Interviewer: The target is an ANTAR domain-containing protein from Streptomyces, with this sequence: MESHANELPGAVPEPENHAVDQINELRSKVAQLENAVDSHAVIDQAIGIIVAVGRLTPGQAWDLLREASMSTNIKLRHVAELVVTWGVTGKLAADIREELATRLNGST

The starting design is a 66-residue minibinder: SKEMITFLKVIITLLTLMIRIRAKMVKKADEDGDEKEKMETTLTKIALEDEVATLKRELAPEEANA

How does it sit on the target?

Designer: Its first helix lies along a largely hydrophobic, helical surface. Binder F7, V10, I11 and L15 cover the patch around target V79, L82, V83 and W86. Binder T13, L14, L17, M18 and I21 cover the area around target I50, L64 and A68. At the edge, binder R22 hydrogen-bonds to the backbone of target G54 and R55, and T44, on the binder's second helix, rests against that same loop arginine. All the structures and binding outcomes here are computed estimates, and none has been measured.

Interviewer: Which way does affinity move with the replacement E40I?

Designer: Upward, in the prediction. The glutamate on helix 2 only grazes target R55, whereas isoleucine packs against it, probably using the hydrocarbon stretch of the arginine side chain. This variant becomes the working design, the basis for comparison.

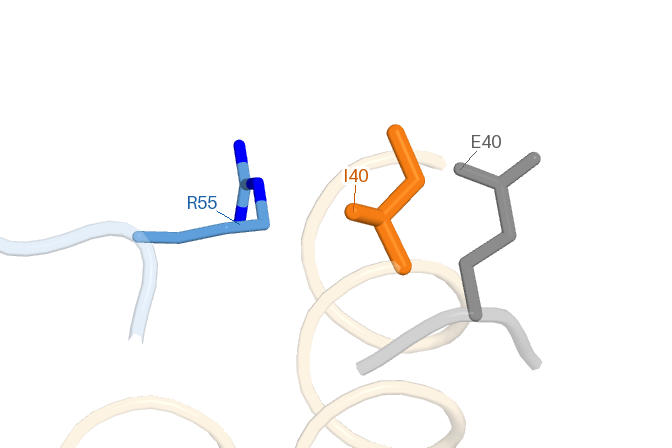
E40I beside target R55, with the old side chain gray, the new one orange and the target's residues blue. Only one of the repeated predictions is pictured each time, with dashes for its possible hydrogen bonds; a bond that most other predictions lack is treated as absent in the text.

Interviewer: Up, down or flat: what does R22L/M25K/P61V do to binding?

Designer: Predicted binding goes up. Leucine at 22 gives up the hydrogen bonds to the backbone of target G54 and R55, but lysine at 25 supplies one to R55, where methionine had no lasting contact. Binder L14 and M18 also gain packing on target A68 and V53, while binder I21 and T44 lose their loop contacts. Position 61 stays off the interface. Helix 1 may be seating better, though no single replacement can take the credit. All three are kept.

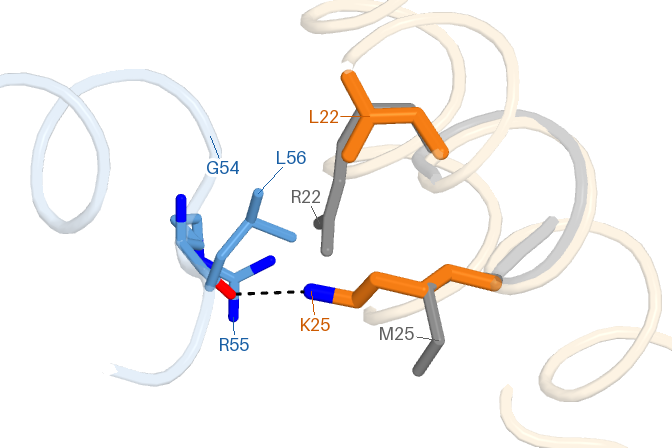
R22L and M25K near target G54, R55 and L56, with the old binder laid onto the new pose.

Interviewer: Does binding rise after V10T/L14P/E37M?

Designer: No, it is predicted to fall sharply, and no reliable pose emerges. In the working design, V10 and L14 sit on hydrophobic target surface, and E37 forms a salt bridge with target R55. Proline could disrupt helix 1, threonine adds polarity and methionine removes the charge, so there are several plausible causes.

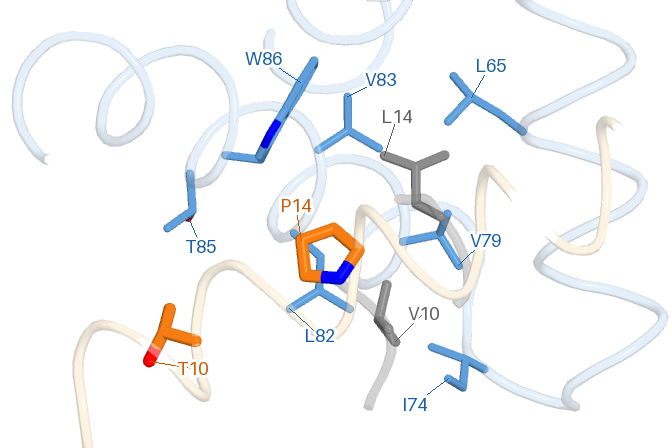
L14P and V10T with target L65, V79, L82, V83 and W86.

Interviewer: True or false: L14E alone would favor binding.

Designer: False; it is expected to disfavor binding heavily, and the binder cannot be placed with confidence. Its L14 normally nestles among target I50, L64, L65, A68 and V83. Burying a carboxylate there would probably cost its hydration without offering a charged partner.

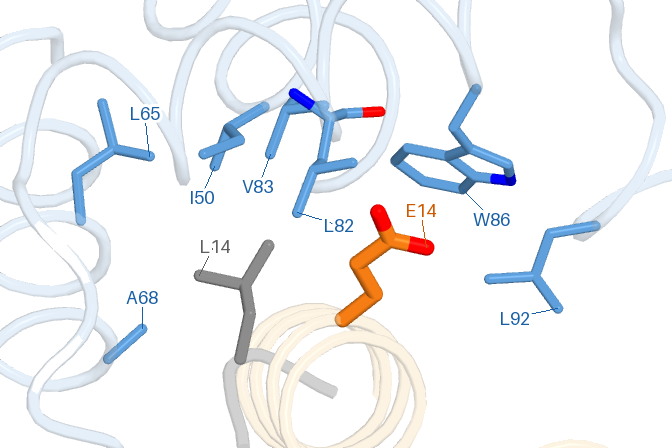
L14E with target I50, L65, A68, V83 and W86.

Interviewer: Does the binder attach better after I11Y/L15F/D50N?

Designer: No, far less well, as modelled. Tyrosine at 11 trades target V83 for L82 and I96 and hydrogen-bonds to the L82 backbone. Positions 11 and 15 still touch target W86, and 50 makes no steady contact. However, binder F7 loses target T85 and W86, and binder L14 loses target I50. The added rings may crowd their neighbors out of place.

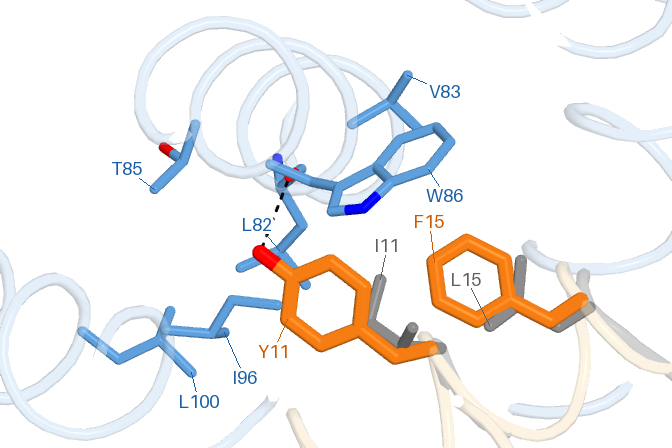
I11Y and L15F near target L82, W86 and I96, with the old binder laid onto the new pose.

Interviewer: Is the I11L/L15Q/T41I variant a stronger binder?

Designer: No, it is predicted to be much weaker. Leucine at 11 keeps target W86 but loses V83, glutamine at 15 puts a polar group by that tryptophan, and binder F7 slips off it. Isoleucine at 41 gains packing on target R55, which apparently cannot make up for disturbing the hydrophobic patch.

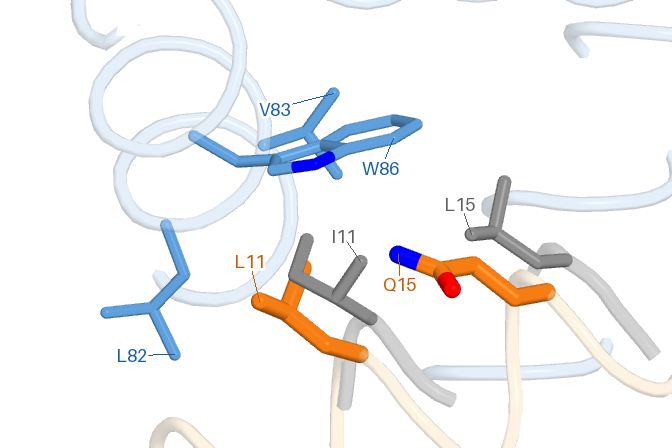
I11L and L15Q beside target L82, V83 and W86.

Interviewer: Where does affinity go with I11F/I21Y/L43Y?

Designer: Steeply downward, by the computation. Phenylalanine at 11 adds target L82 and L92, tyrosine at 21 adds target L56 and Q60, and 43 stays clear. Yet binder F7 again loses target T85 and W86, and binder E51 loses a hydrogen bond to that tryptophan. These I11 variants all separate binder F7 from target W86, which suggests that isoleucine's shape matters, though none changes it alone.

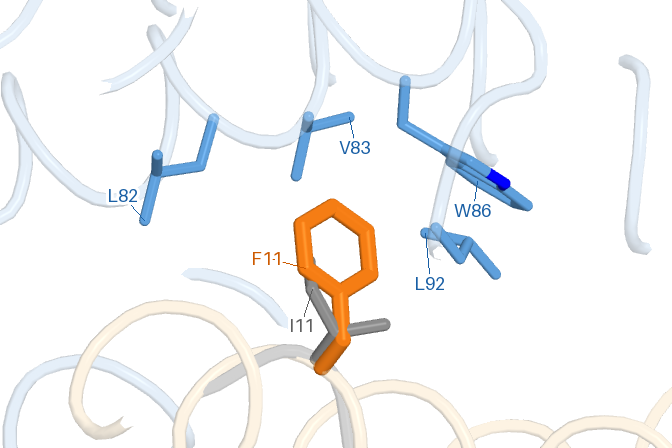
I11F among target L82, V83, W86 and L92, with the old binder laid onto the new pose.

Interviewer: Is binding up, down or flat with I21E/L43P/I46T?

Designer: Up, according to the prediction. Glutamate at 21 lies against target L64 as isoleucine did, and positions 43 and 46 make no steady contact. Binder R20 gains a salt bridge with target E67. Meanwhile, the charge of binder K25 is no longer close to target R55, although binder E37 loses its bridge to that arginine. A better balance of charges may explain the gain, and all three replacements enter the working design.

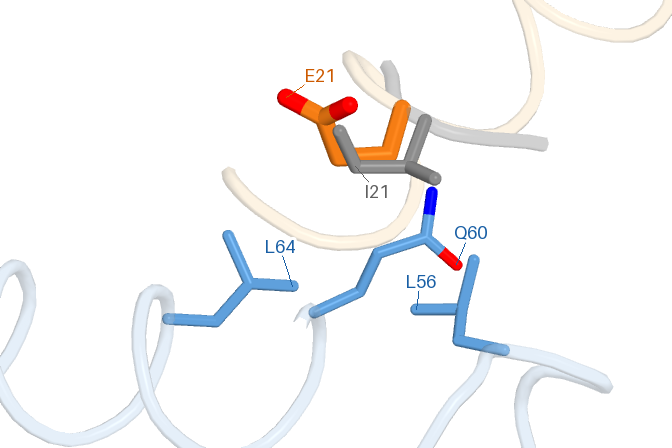
I21E beside target L56, Q60 and L64.

Interviewer: Does E21P/L22N/K25M raise binding?

Designer: No, modelled binding drops a long way. Position 21 leaves target L64, asparagine at 22 finds no partner, and methionine at 25 loses the hydrogen bond to target R55. The binder's R20 salt bridge and I40 packing go too. Proline may distort this part of helix 1.

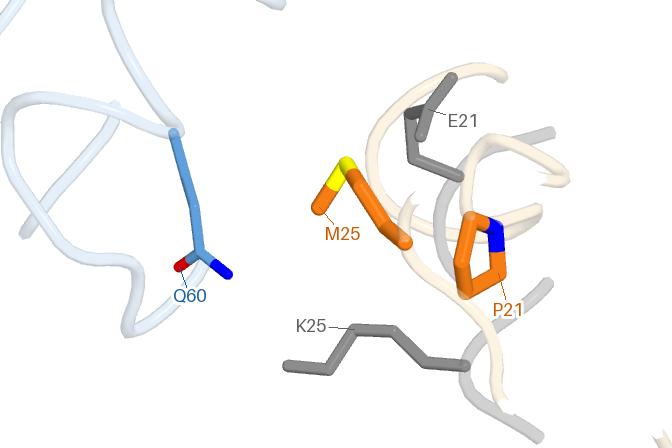
K25M and E21P with target Q60, the old binder laid onto the new pose.

Interviewer: True or false: V10I/L17F/L55M would improve on the working design.

Designer: False; predicted binding is much poorer. Isoleucine at 10 swaps target T72 for I74, phenylalanine at 17 adds target S71, and methionine at 55 brushes target W86. These modest contact changes don't explain so large a loss.

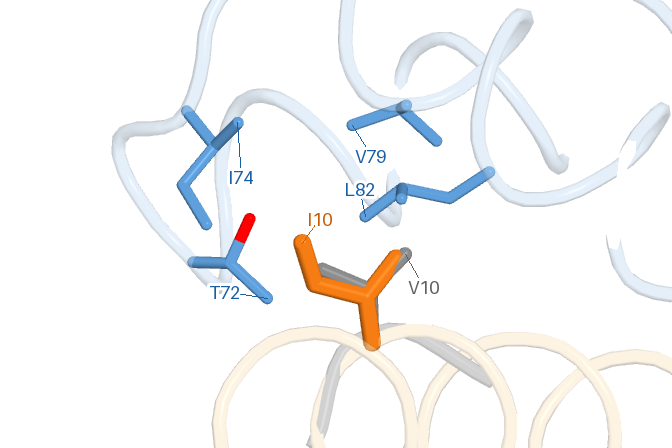
V10I among target T72, I74, V79 and L82.

Interviewer: Would the binder hold on better with F7T/L48Q/E51M?

Designer: No, it is expected to hold far less well. Phenylalanine at 7 spans target L82, T85 and W86, while the small threonine reaches only L82. Position 48 still skims target V53, and 51 loses its light touch on target W86. Binder L14, M18 and T44 also shed contacts. New polar links from binder E37 and T41 to target R55 seem a poor exchange for that packing.

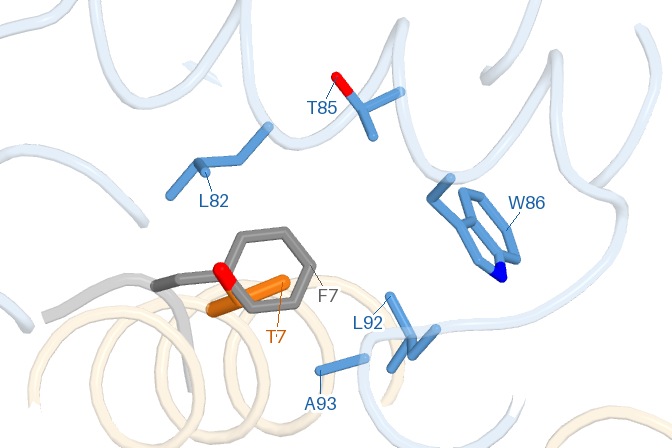
F7T with target L82, T85 and W86.

Interviewer: Does E58D make a stronger binder?

Designer: No, it is predicted to bind about as well. The helix 2 glutamate only grazes target K91, while aspartate forms a salt bridge with target R97. Water may compete too well for such a peripheral pair to add much. The replacement is not kept.

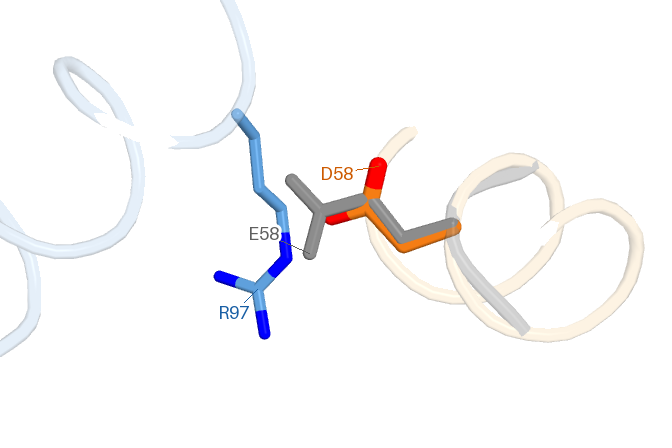
E58D beside target R97, with the old binder laid onto the new pose.

Interviewer: Which direction does affinity take with I40E?

Designer: Neither; computed affinity stays put, although restoring glutamate removes the packing on target R55. Isoleucine helped in the starting design, so its value apparently depends on the surrounding sequence, which has since changed. The working design retains I40.

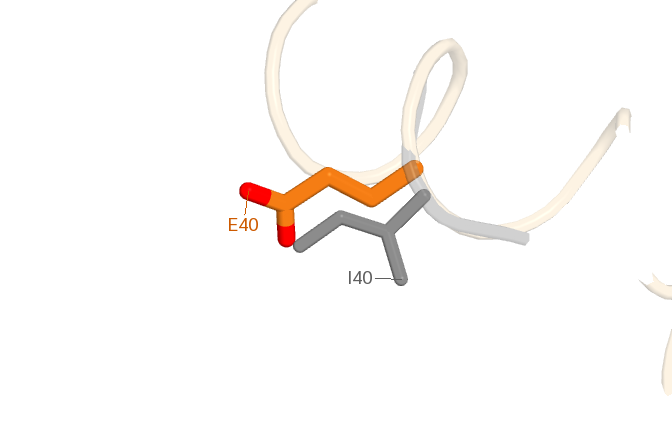
I40E, with the old binder laid onto the new pose and no target residue close enough to draw.

Interviewer: Up, down or flat for L14V/A47R/E51S?

Designer: Flat, in the prediction. Valine at 14 keeps target I50 and V83 but loses L64 and A68, and neither 47 nor 51 holds a contact. Binder V10 loses target T72, while binder L17 and E21 pick up target L64 and L56. Neighbors may compensate for a smaller hydrophobic residue at 14 in a way they cannot for a charge. Nothing is carried forward.

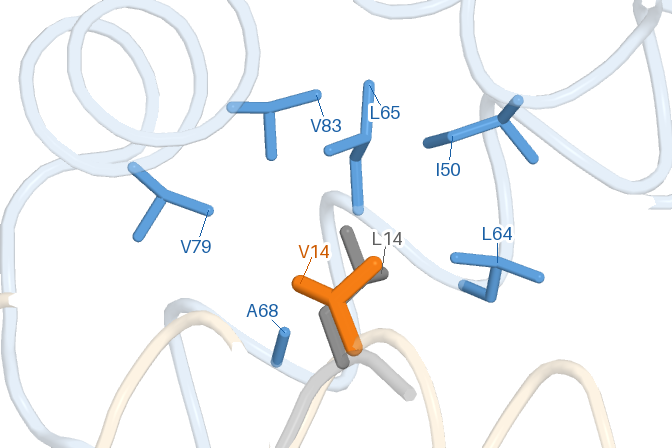
L14V among target I50, L64, A68 and V83.

Interviewer: Does binding increase with F7M/A47Q/T54L?

Designer: No, it is modelled as level. Methionine at 7 covers target L82, T85 and W86 just as phenylalanine does, suggesting that hydrophobic reach, which threonine lacks, matters more than a ring. Glutamine at 47 meets target D95, and 54 stays out of contact. The working design is unchanged.

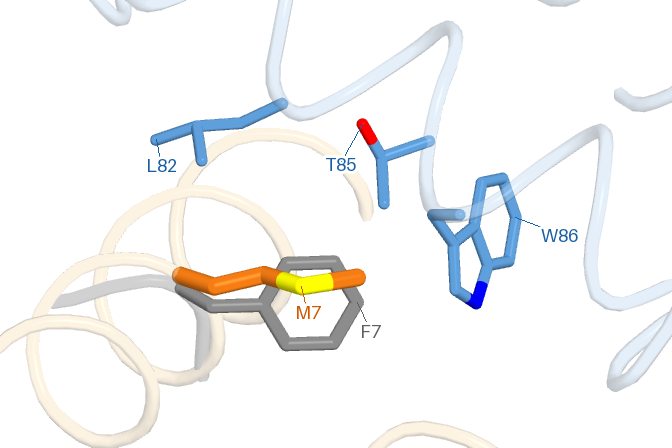
F7M against target L82, T85 and W86.

Interviewer: True or false: L17Y/L22Y/I40Y would favor binding.

Designer: False; the prediction is far worse, with no trustworthy pose. In the working design, L17 lies on target E67 and A68, L22 skims target G54 and L56, and I40 meets target R55. The tyrosines may be too bulky, but this trial cannot show which is responsible.

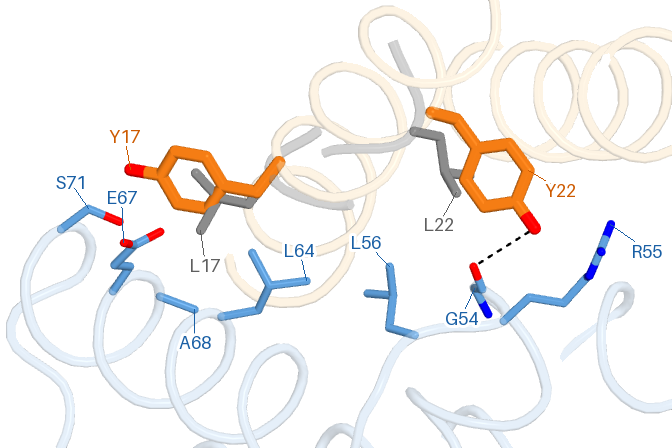
L17Y and L22Y with target G54, R55, L56, E67 and A68.

Interviewer: Does the binder attach better after E51G?

Designer: No, about as before, by the computation. This helix 2 glutamate now only brushes target W86, so there seems little to lose when glycine removes the contact. The working design keeps E51.

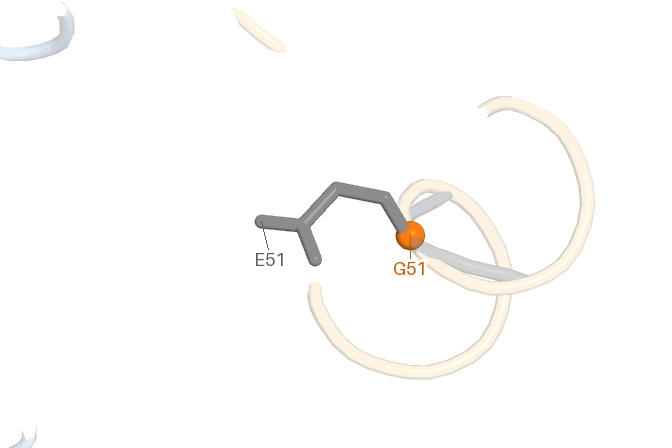
E51G, with the old binder laid onto the new pose and no target residue near enough to show.

Interviewer: Is the I40W variant stronger?

Designer: No, its expected affinity is about the same. Tryptophan rests on target R55 as isoleucine does, while binder T44 loses target G54. This edge position appears to accept bulk without rewarding it, so isoleucine stays.

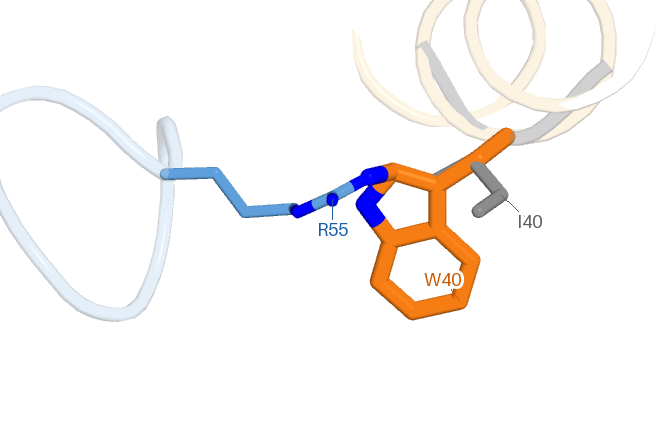
I40W beside target R55, with the old binder laid onto the new pose.

Interviewer: Which way does I40E/P43T/L48I move affinity?

Designer: Predicted affinity holds steady. Position 40 again lets go of target R55, 43 remains off the interface, and isoleucine at 48 settles against target V53. These helix 2 changes may be minor or may offset each other, and none is kept.

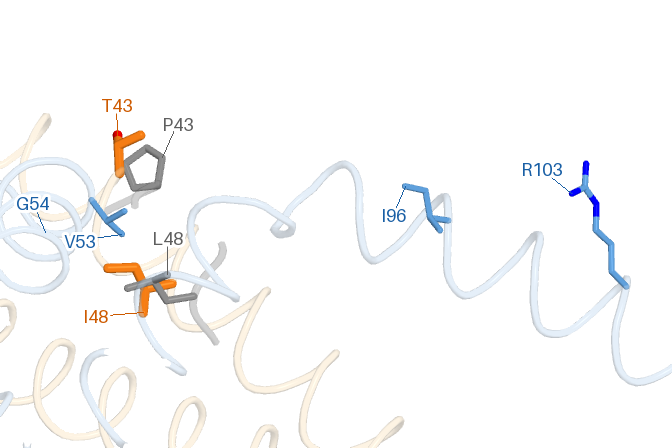
L48I and P43T with target V53, G54, I96 and R103.

Interviewer: Which design comes out best overall?

Designer: The one carrying I21E/R22L/M25K/E40I/L43P/I46T/P61V. It is predicted to bind far better than the start, with a confidently modelled interface. Its sequence is: SKEMITFLKVIITLLTLMIRELAKKVKKADEDGDEKEKMITTPTKTALEDEVATLKRELAVEEANA

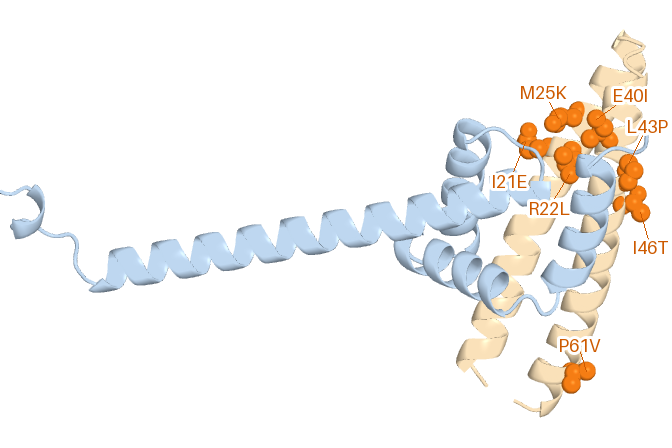
The whole final complex, with the target pale blue, the binder pale orange and side chains that differ from the start as orange spheres.

Interviewer: What does this target want from a binder?

Designer: The predictions favor an unbroken helix with a closely fitted hydrophobic face. Binder position 7 suits phenylalanine or methionine, reaching across target L82, T85 and W86. Binder V10, I11 and L15 are best left as they are around that patch, though the evidence comes from combined replacements. Position 14 needs a nonpolar side chain, leucine or perhaps valine, against target I50 and V83, with binder T13, L17 and M18 extending the face.

At the rim, the favored design pairs binder R20 with target E67 and binder K25 with the backbone of target R55. Helix 2 is more permissive, notably at 40, 51 and 58. The predictions argue against a charge at 14 and, less directly, against proline in helix 1, small or polar residues beside target W86, and extra aromatic bulk at binder 11 or 17. They favor preserving the central packing over adding contacts at its expense.